Minibinder design against an Omnitrophica response regulator domain

The target is a response regulatory domain-containing protein from an Omnitrophica bacterium; the sequence used here may be just one domain of it. The site is a mostly helical patch, with neighbouring loops, that combines hydrophobic and charged side chains.

Target sequence: MPYIILLMEDDDVLRRYLAKLLRGDGFEVIEAPTIKTAVESVQEQKIDIVVADLKMPDDTAIGFMNKISDLRLHIPVIIMTAYGDWETYLEALDLGVCAYLNKPIEYSDLKEKIKIGLLKNKH

Starting minibinder, 68 residues: SEAEAEKKEEEEFDVLFKEAIEELEAEGAKRGMSDEETRKFLKPGNLVSHPDFMKKVRARRKARLAAQ

Predicted starting complex, target first:
């Protein structure tokens, strides 16, 4: 059975294109244009790894990580951001993020981080 | 259904992606890029970080919606 990626990105063009590439590489992809939709998705089905834009229209990926922690869900999270700074990076590390990637995204780097994150999530 | 609407939107984006790629190919040819250079530069993974690709897809989507 394919690994399931939750892709949290509000930019429809980037989200659709990334989802297309990830599906072509054999992943199942659940797309979430908002944090609300993302939280609903993790409650409705098993998610193996999250790829999230830091800033979303209704909250941040850090806010998302706090919400899933409150739900006692332990899902690896990769953050993508155009707005990365040192304070935000350190906050993400404290929450145990698997990787923190600056936009524009290098797809080969993203795919490598996904594979590493999935290996760490093996029971 | 939601599943049919999602599949249709995915197919519509696939068309927009293809058209944006064709536009980039034409621009490269116009500037004397070899076929090999164009093919390498326009690999699907490289397009994720290509600022003009995403801009072209957004512009084509906007124009298509406005023409409805």
């Amino acid at each position: 059975m394919p690994y399931i990626i939750l892709l949290m990105e509000d930019d429809d063009v980037l989200r659709r294109y990334l989802a297309k590439l990830l599906r072509g590489d054999g992943f199942e992809v659940i797309e979430a244009p908002t944090i609300k939709t993302a939280v609903e998705s993790v409650q409705e089905q098993k998610i193996d790894i999250v790829v999230a834009d830091l800033k979303m229209p209704d909250d941040t990926a850090i806010g998302f990580m706090n919400k899933i922690s409150d739900l006692r869900l332990h899902i690896p999270v990769i953050i993508m951001t155009a707005y990365g700074d040192w304070e935000t990076y350190l906050e993400a590390l404290d929450l145990g993020v698997c990787a923190y990637l600056n936009k524009p995204i290098e797809y080969s780097d993203l795919k490598e981080k996904i594979k590493i994150g999935l290996l760490k999530n093996k029971h | 259904s939601e599943a049919e609407a999602e599949k249709k939107e995915e197919e519509e984006f696939d068309v927009l992606f293809k058209e944006a790629i064709e536009e980039l190919e034409a621009e490269g040819a116009k500037r004397g890029m070899s076929d090999e250079e164009t093919r390498k530069f326009l690999k699907p993974g490289n397009l994720v970080s290509h600022p003009d690709f995403m801009k072209k897809v957004r512009a084509r989507r906007k124009a298509r919606l406005a023409a409805q």

All structures and binding effects described here are computed predictions, and none has been measured.

On the target, Asp12, Val13, Leu14, Arg16, Tyr17, Leu18, Lys20, Leu21 and Tyr107 lie in helices, while Asp11, Pro104, Ile105 and Glu106 lie in loops. The starting binder meets this surface with helices 1, 3 and 4. Each variant is made from the current lead, meaning the best design so far, and is compared with it.

F13Y, in binder helix 1, ranks level with the starting design. Binder Phe13 rests against target Asp12, Val13 and Arg16, and tyrosine keeps the same partners, with no new hydrogen bond from its hydroxyl. Elsewhere, binder Val48 loses its contact with target Tyr107. Either ring seems acceptable here, and the starting design remains the current lead.

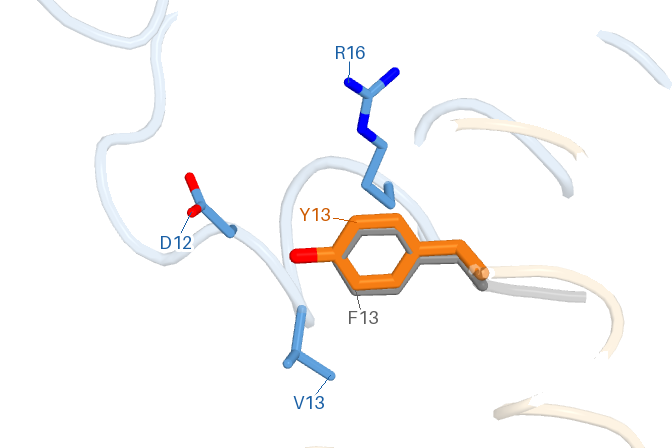
F13Y beside target Asp12, Val13 and Arg16, with the old side chain in gray, the new one in orange and target residues in blue. Each close-up shows one of several predicted models, with close polar atoms joined by dashes; the discussion ignores those that don't recur across predictions.

The combination of E9L, L47F and F53L scores below the current lead and is dropped. In helix 1, binder Glu9 lies along target Arg16 and forms a salt bridge with it, while Leu47 in helix 3 and Phe53 in helix 4 both touch target Tyr17. The variant cannot be placed reliably on the target. Losing the charge pair or reshaping the surface around Tyr17 could each be responsible.

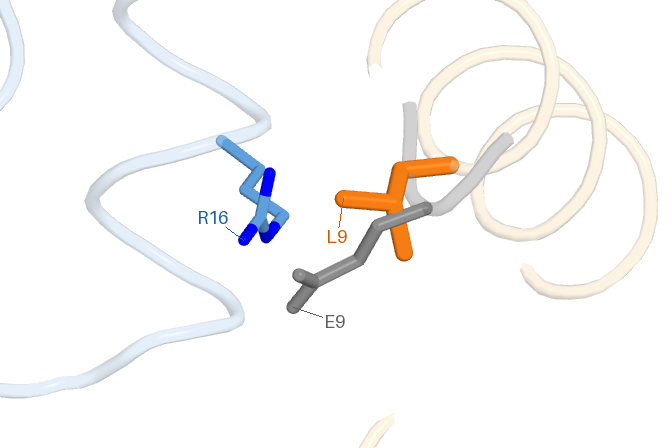
E9L shown with target Arg16.

M54F, in helix 4, is expected to enhance affinity. Binder Met54 contacts target Leu14 and Tyr17; phenylalanine keeps both and also reaches target Val13. A hydrogen bond appears as well, between binder Ser49 and target Glu106. A rigid ring may fit this hydrophobic patch better than flexible methionine does. The variant becomes the current lead.

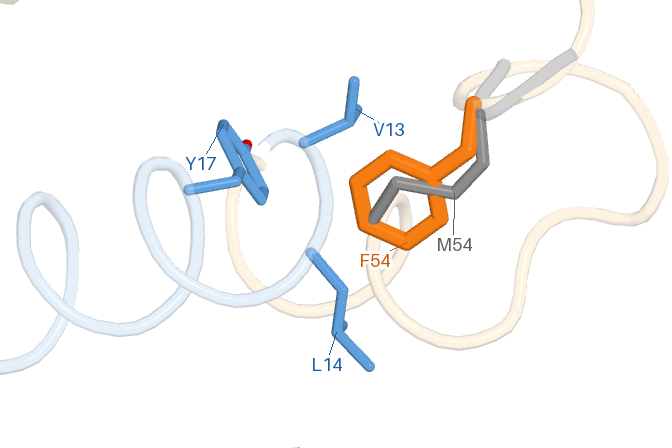
M54F with target Val13, Leu14 and Tyr17.

With K30A and G45S together, the design ranks higher, and both mutations are carried forward. Binder Gly45, in helix 3, only grazes target Leu21 and Tyr107, whereas serine has a side chain that settles against Tyr107. Position 30, in helix 1, makes no lasting contact with the target as either lysine or alanine. The added packing is a plausible cause, but alanine could also help by stabilizing its helix, and the effects cannot be separated.

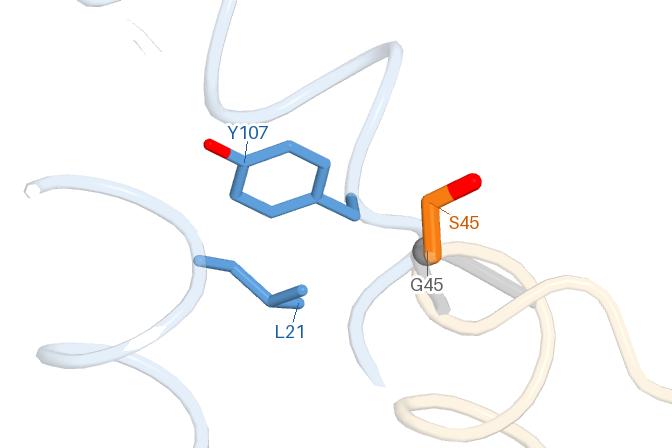
G45S with target Leu21 and Tyr107.

V48W, in helix 3, is inferior by the score. Binder Val48 sits among target Tyr17, Leu18, Ile105 and Tyr107. Tryptophan touches target Leu14, Tyr17, Leu18, Leu21 and Tyr107 and makes a hydrogen bond to the backbone of Ile105. These broader contacts do not explain the decline, though the bulky indole may strain the fit of a helix that lies close to the target. Valine stays.

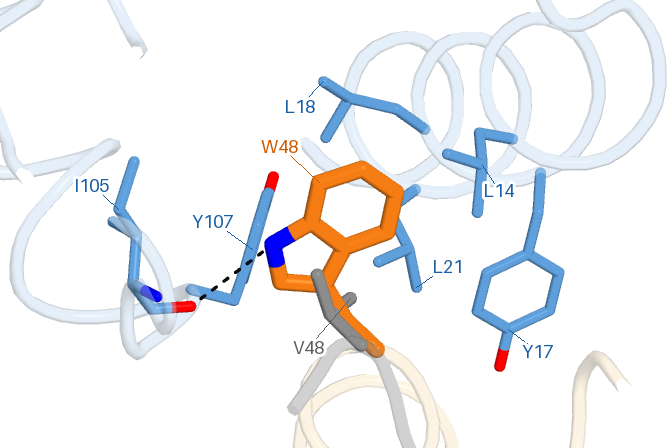
V48W among target Leu14, Tyr17, Leu18, Leu21, Ile105 and Tyr107.

Pairing F13Y with K40Q is expected to reduce affinity. Tyrosine again keeps the contacts of binder Phe13 with target Asp12, Val13 and Arg16, and position 40, in helix 2, has no stable target partner before or after. The hydrogen bond from binder Ser49 to target Glu106 disappears, which may contribute. The neutral result for F13Y alone casts some suspicion on K40Q, although that result comes from a different background. The pair is not kept.

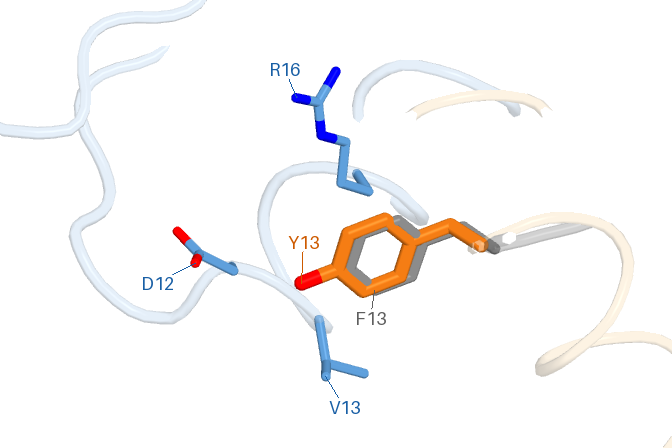
F13Y with target Asp12, Val13 and Arg16.

A variant carrying F13Y, V15R and F41A scores far above the current lead and replaces it, bringing all three mutations along. Binder Tyr13 has the same target neighbours as phenylalanine, and neither position 15 in helix 1 nor position 41 in helix 2 consistently touches the target in either form. Binder Glu6 is no longer close to target Glu31, which may relieve some repulsion, but the contacts do not readily account for so large a gain. A change in how the binder's own helices sit together is possible, and no single mutation can take the credit.

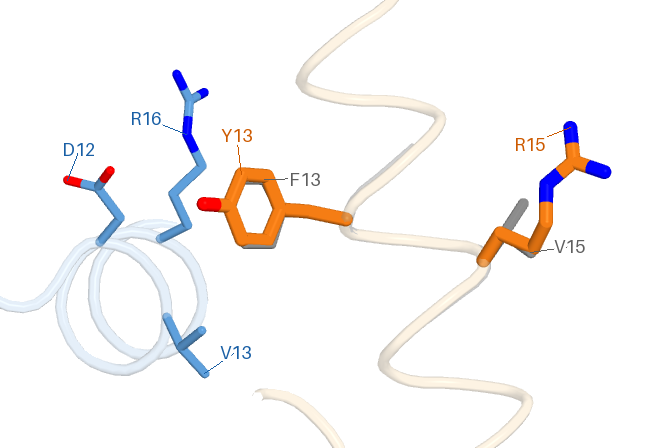
F13Y and V15R, drawn with target Asp12, Val13 and Arg16.

P44E, F54M and R58E together rank far lower and are discarded. In the current lead, the backbone of Pro44 in helix 3 hydrogen-bonds to target Tyr17, and Phe54 covers target Val13, Leu14 and Tyr17. Binder Arg58, in helix 4, forms a salt bridge with target Asp11 and leans on Val13. The variant yields no trustworthy binding arrangement. Likely liabilities include the loss of proline's backbone constraint, the reversal of the favorable M54F and a negative charge placed near target Asp11.

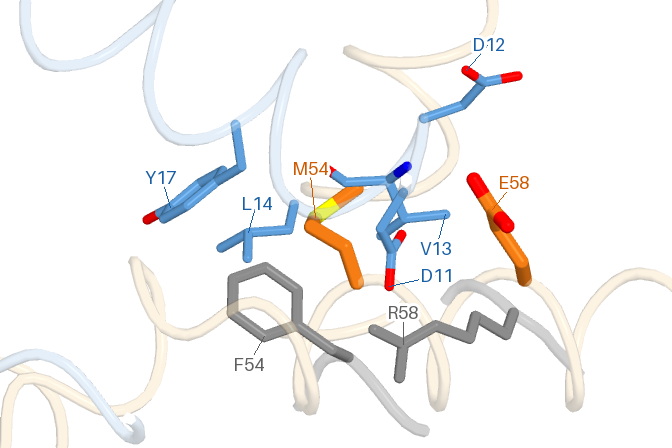
F54M and R58E with target Asp11, Asp12, Val13, Leu14 and Tyr17, the variant overlaid on the earlier design's pose.

V57D, in helix 4, is expected to reduce affinity sharply. Binder Val57 makes a hydrophobic contact with target Val13, and with aspartate the modelled complex becomes uncertain. A carboxylate is costly to strip of water, and a valine neighbour offers nothing in return, which probably explains the loss. The current lead keeps Val57.

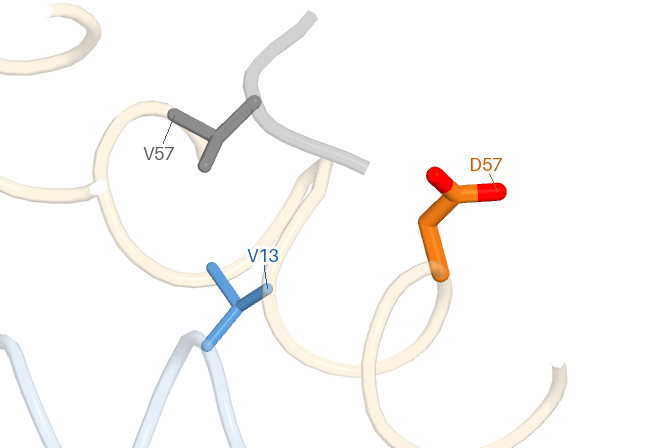
V57D near target Val13, with the variant superimposed on the earlier design's pose.

The F17I variant, altered in helix 1, scores far below the current lead. Binder Phe17 spans target Arg16, Tyr17 and Lys20, but isoleucine retains only Tyr17. Hydrophobicity alone appears insufficient: the broad ring can lie against the long carbon stems of arginine and lysine, which the shorter, branched side chain seems unable to reach. Phenylalanine is retained.

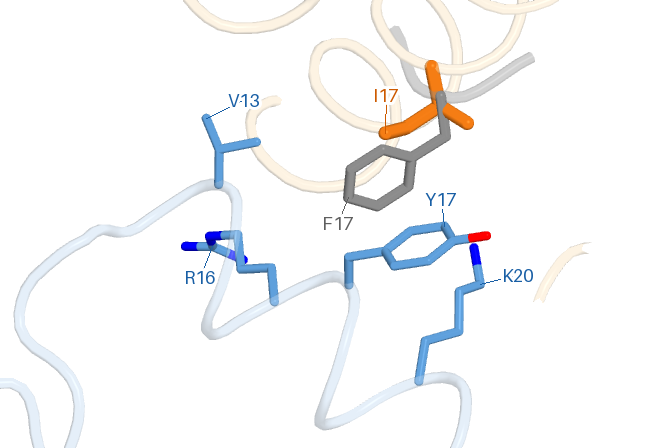
F17I with target Val13, Arg16, Tyr17 and Lys20.

Combining F17N with R61Y gives a design that is greatly inferior by the score. Asparagine removes the ring that covers target Arg16, Tyr17 and Lys20. Binder Arg61, in helix 4, forms a salt bridge with target Asp12 in the starting design but only brushes it in the current lead. The variant's placement is too uncertain for new contacts to be read. Given F17I, losing Phe17 is a likely cause, though R61Y may add to it. Neither is adopted.

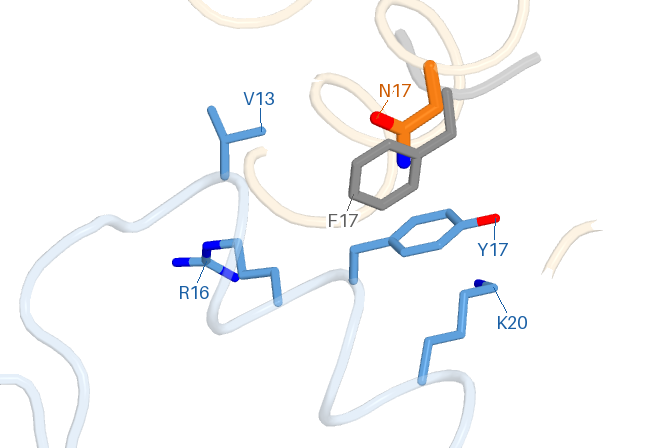
F17N with target Val13, Arg16, Tyr17 and Lys20.

S45Q plus R58N ranks lower, leaving the current lead unchanged. Glutamine at binder position 45 touches target Tyr107, as serine does. Asparagine at position 58 keeps the contact with target Val13 but cannot form the salt bridge to Asp11, and binder Phe17 also loses its contact with target Lys20. The missing charge pair is the simplest explanation, although a cost from the larger glutamine cannot be excluded.

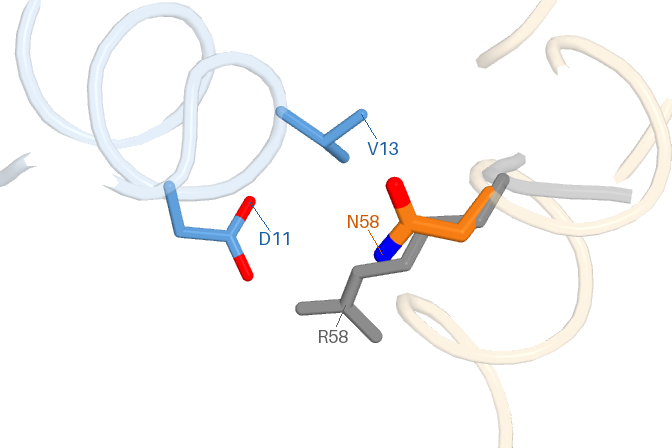
R58N with target Asp11 and Val13.

For F53K, the expected result is a large reduction in affinity. The ring of binder Phe53 lies against target Tyr17, and the lysine variant has no dependable position on the target. A flexible, charged side chain presumably makes a poor substitute in this hydrophobic cluster and might also disturb the binder's own packing. The mutation is set aside.

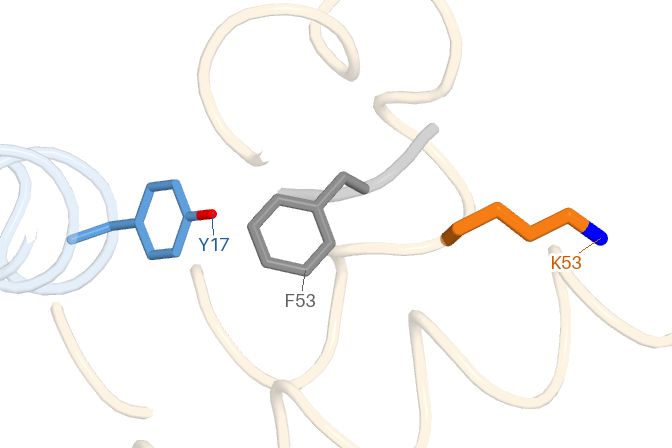
F53K and target Tyr17, with the variant placed in the earlier design's pose.

With L47Y and F53A, the design falls far below the current lead. Both original binder residues contact target Tyr17, and the prediction gives no firm arrangement for their replacements. Alanine probably leaves a gap where the ring was, while tyrosine adds bulk and a polar group in place of leucine. As with the earlier variant that changes both positions, their separate effects are unknown. Leu47 and Phe53 stay.

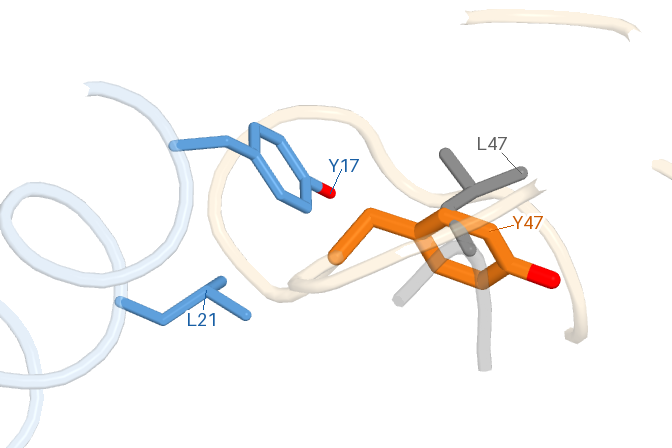
L47Y with target Tyr17 and Leu21, the variant aligned to the earlier design's pose.

F54L is expected to leave affinity essentially unchanged. Binder Phe54 touches target Val13, Leu14 and Tyr17, whereas leucine keeps only Leu14, and binder Val48 loses its contact with target Tyr107. This tempers the reading of M54F, since neither the ring nor its wider reach seems necessary in this background. Phenylalanine and leucine are both hydrophobic and less flexible than methionine, which may be what counts. The current lead keeps Phe54.

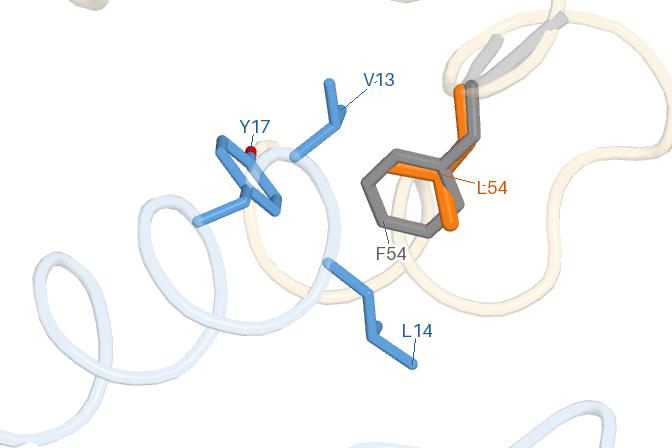
F54L with target Val13, Leu14 and Tyr17.

The variant with S45G, V48A and R58E ranks far lower and is not taken forward. Binder Gly45 gives up serine's packing against target Tyr107, and Ala48 only skims target Tyr17, Leu18, Leu21, Ile105 and Tyr107. Binder Glu58 still touches target Val13 but loses the salt bridge to Asp11, and the hydrogen bond between binder Ser49 and target Glu106 is gone. Looser packing along helix 3 and the reversed charge on helix 4 may both contribute.

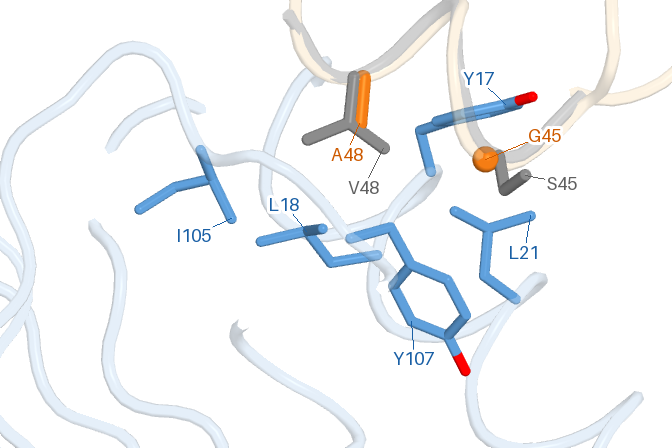
V48A and S45G with target Tyr17, Leu18, Leu21, Ile105 and Tyr107.

The best design overall carries F13Y, V15R, K30A, F41A, G45S and M54F. It ranks far higher than the starting design, and its interface is predicted with confidence.

Final sequence: SEAEAEKKEEEEYDRLFKEAIEELEAEGAARGMSDEETRKALKPSNLVSHPDFFKKVRARRKARLAAQ

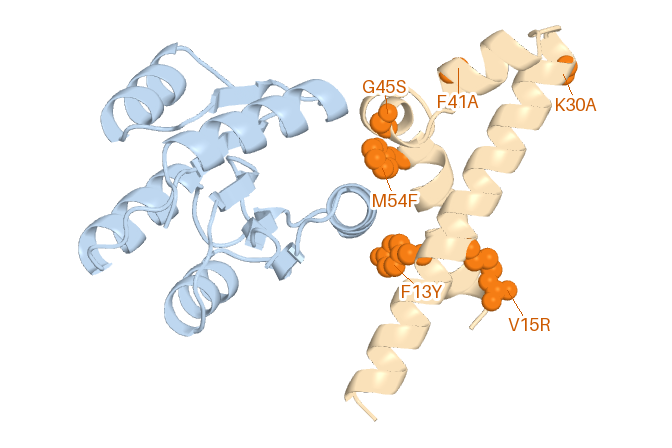
The final complex, with the target in pale blue, the binder in pale orange and side chains that differ from the start as orange spheres.

For this target, the predictions favor a closely fitted hydrophobic surface around target Tyr17 and Val13. On the binder, that means phenylalanine at 17 and valine at 48 and 57, along with Phe53 and either phenylalanine or leucine at 54. Position 13 accepts phenylalanine or tyrosine. Binder Leu47, Pro44 with its backbone hydrogen bond to target Tyr17, and Ser45 against target Tyr107 also appear worth keeping, though the evidence for them comes from combined mutations. The same caution applies to binder Arg15, Ala30 and Ala41, which accompany gains without steadily touching the target.

Around that core, the favored design pairs binder Arg58 with target Asp11, binder Glu6 and Glu9 with target Arg16, binder Asp14 with target Lys20, and binder Ser49 with target Glu106. The predictions argue against lysine at binder position 53, aspartate at 57, smaller non-aromatic residues at 17 and tryptophan at 48, and they also disfavor combinations that shrink Val48 or remove the positive charge at 58.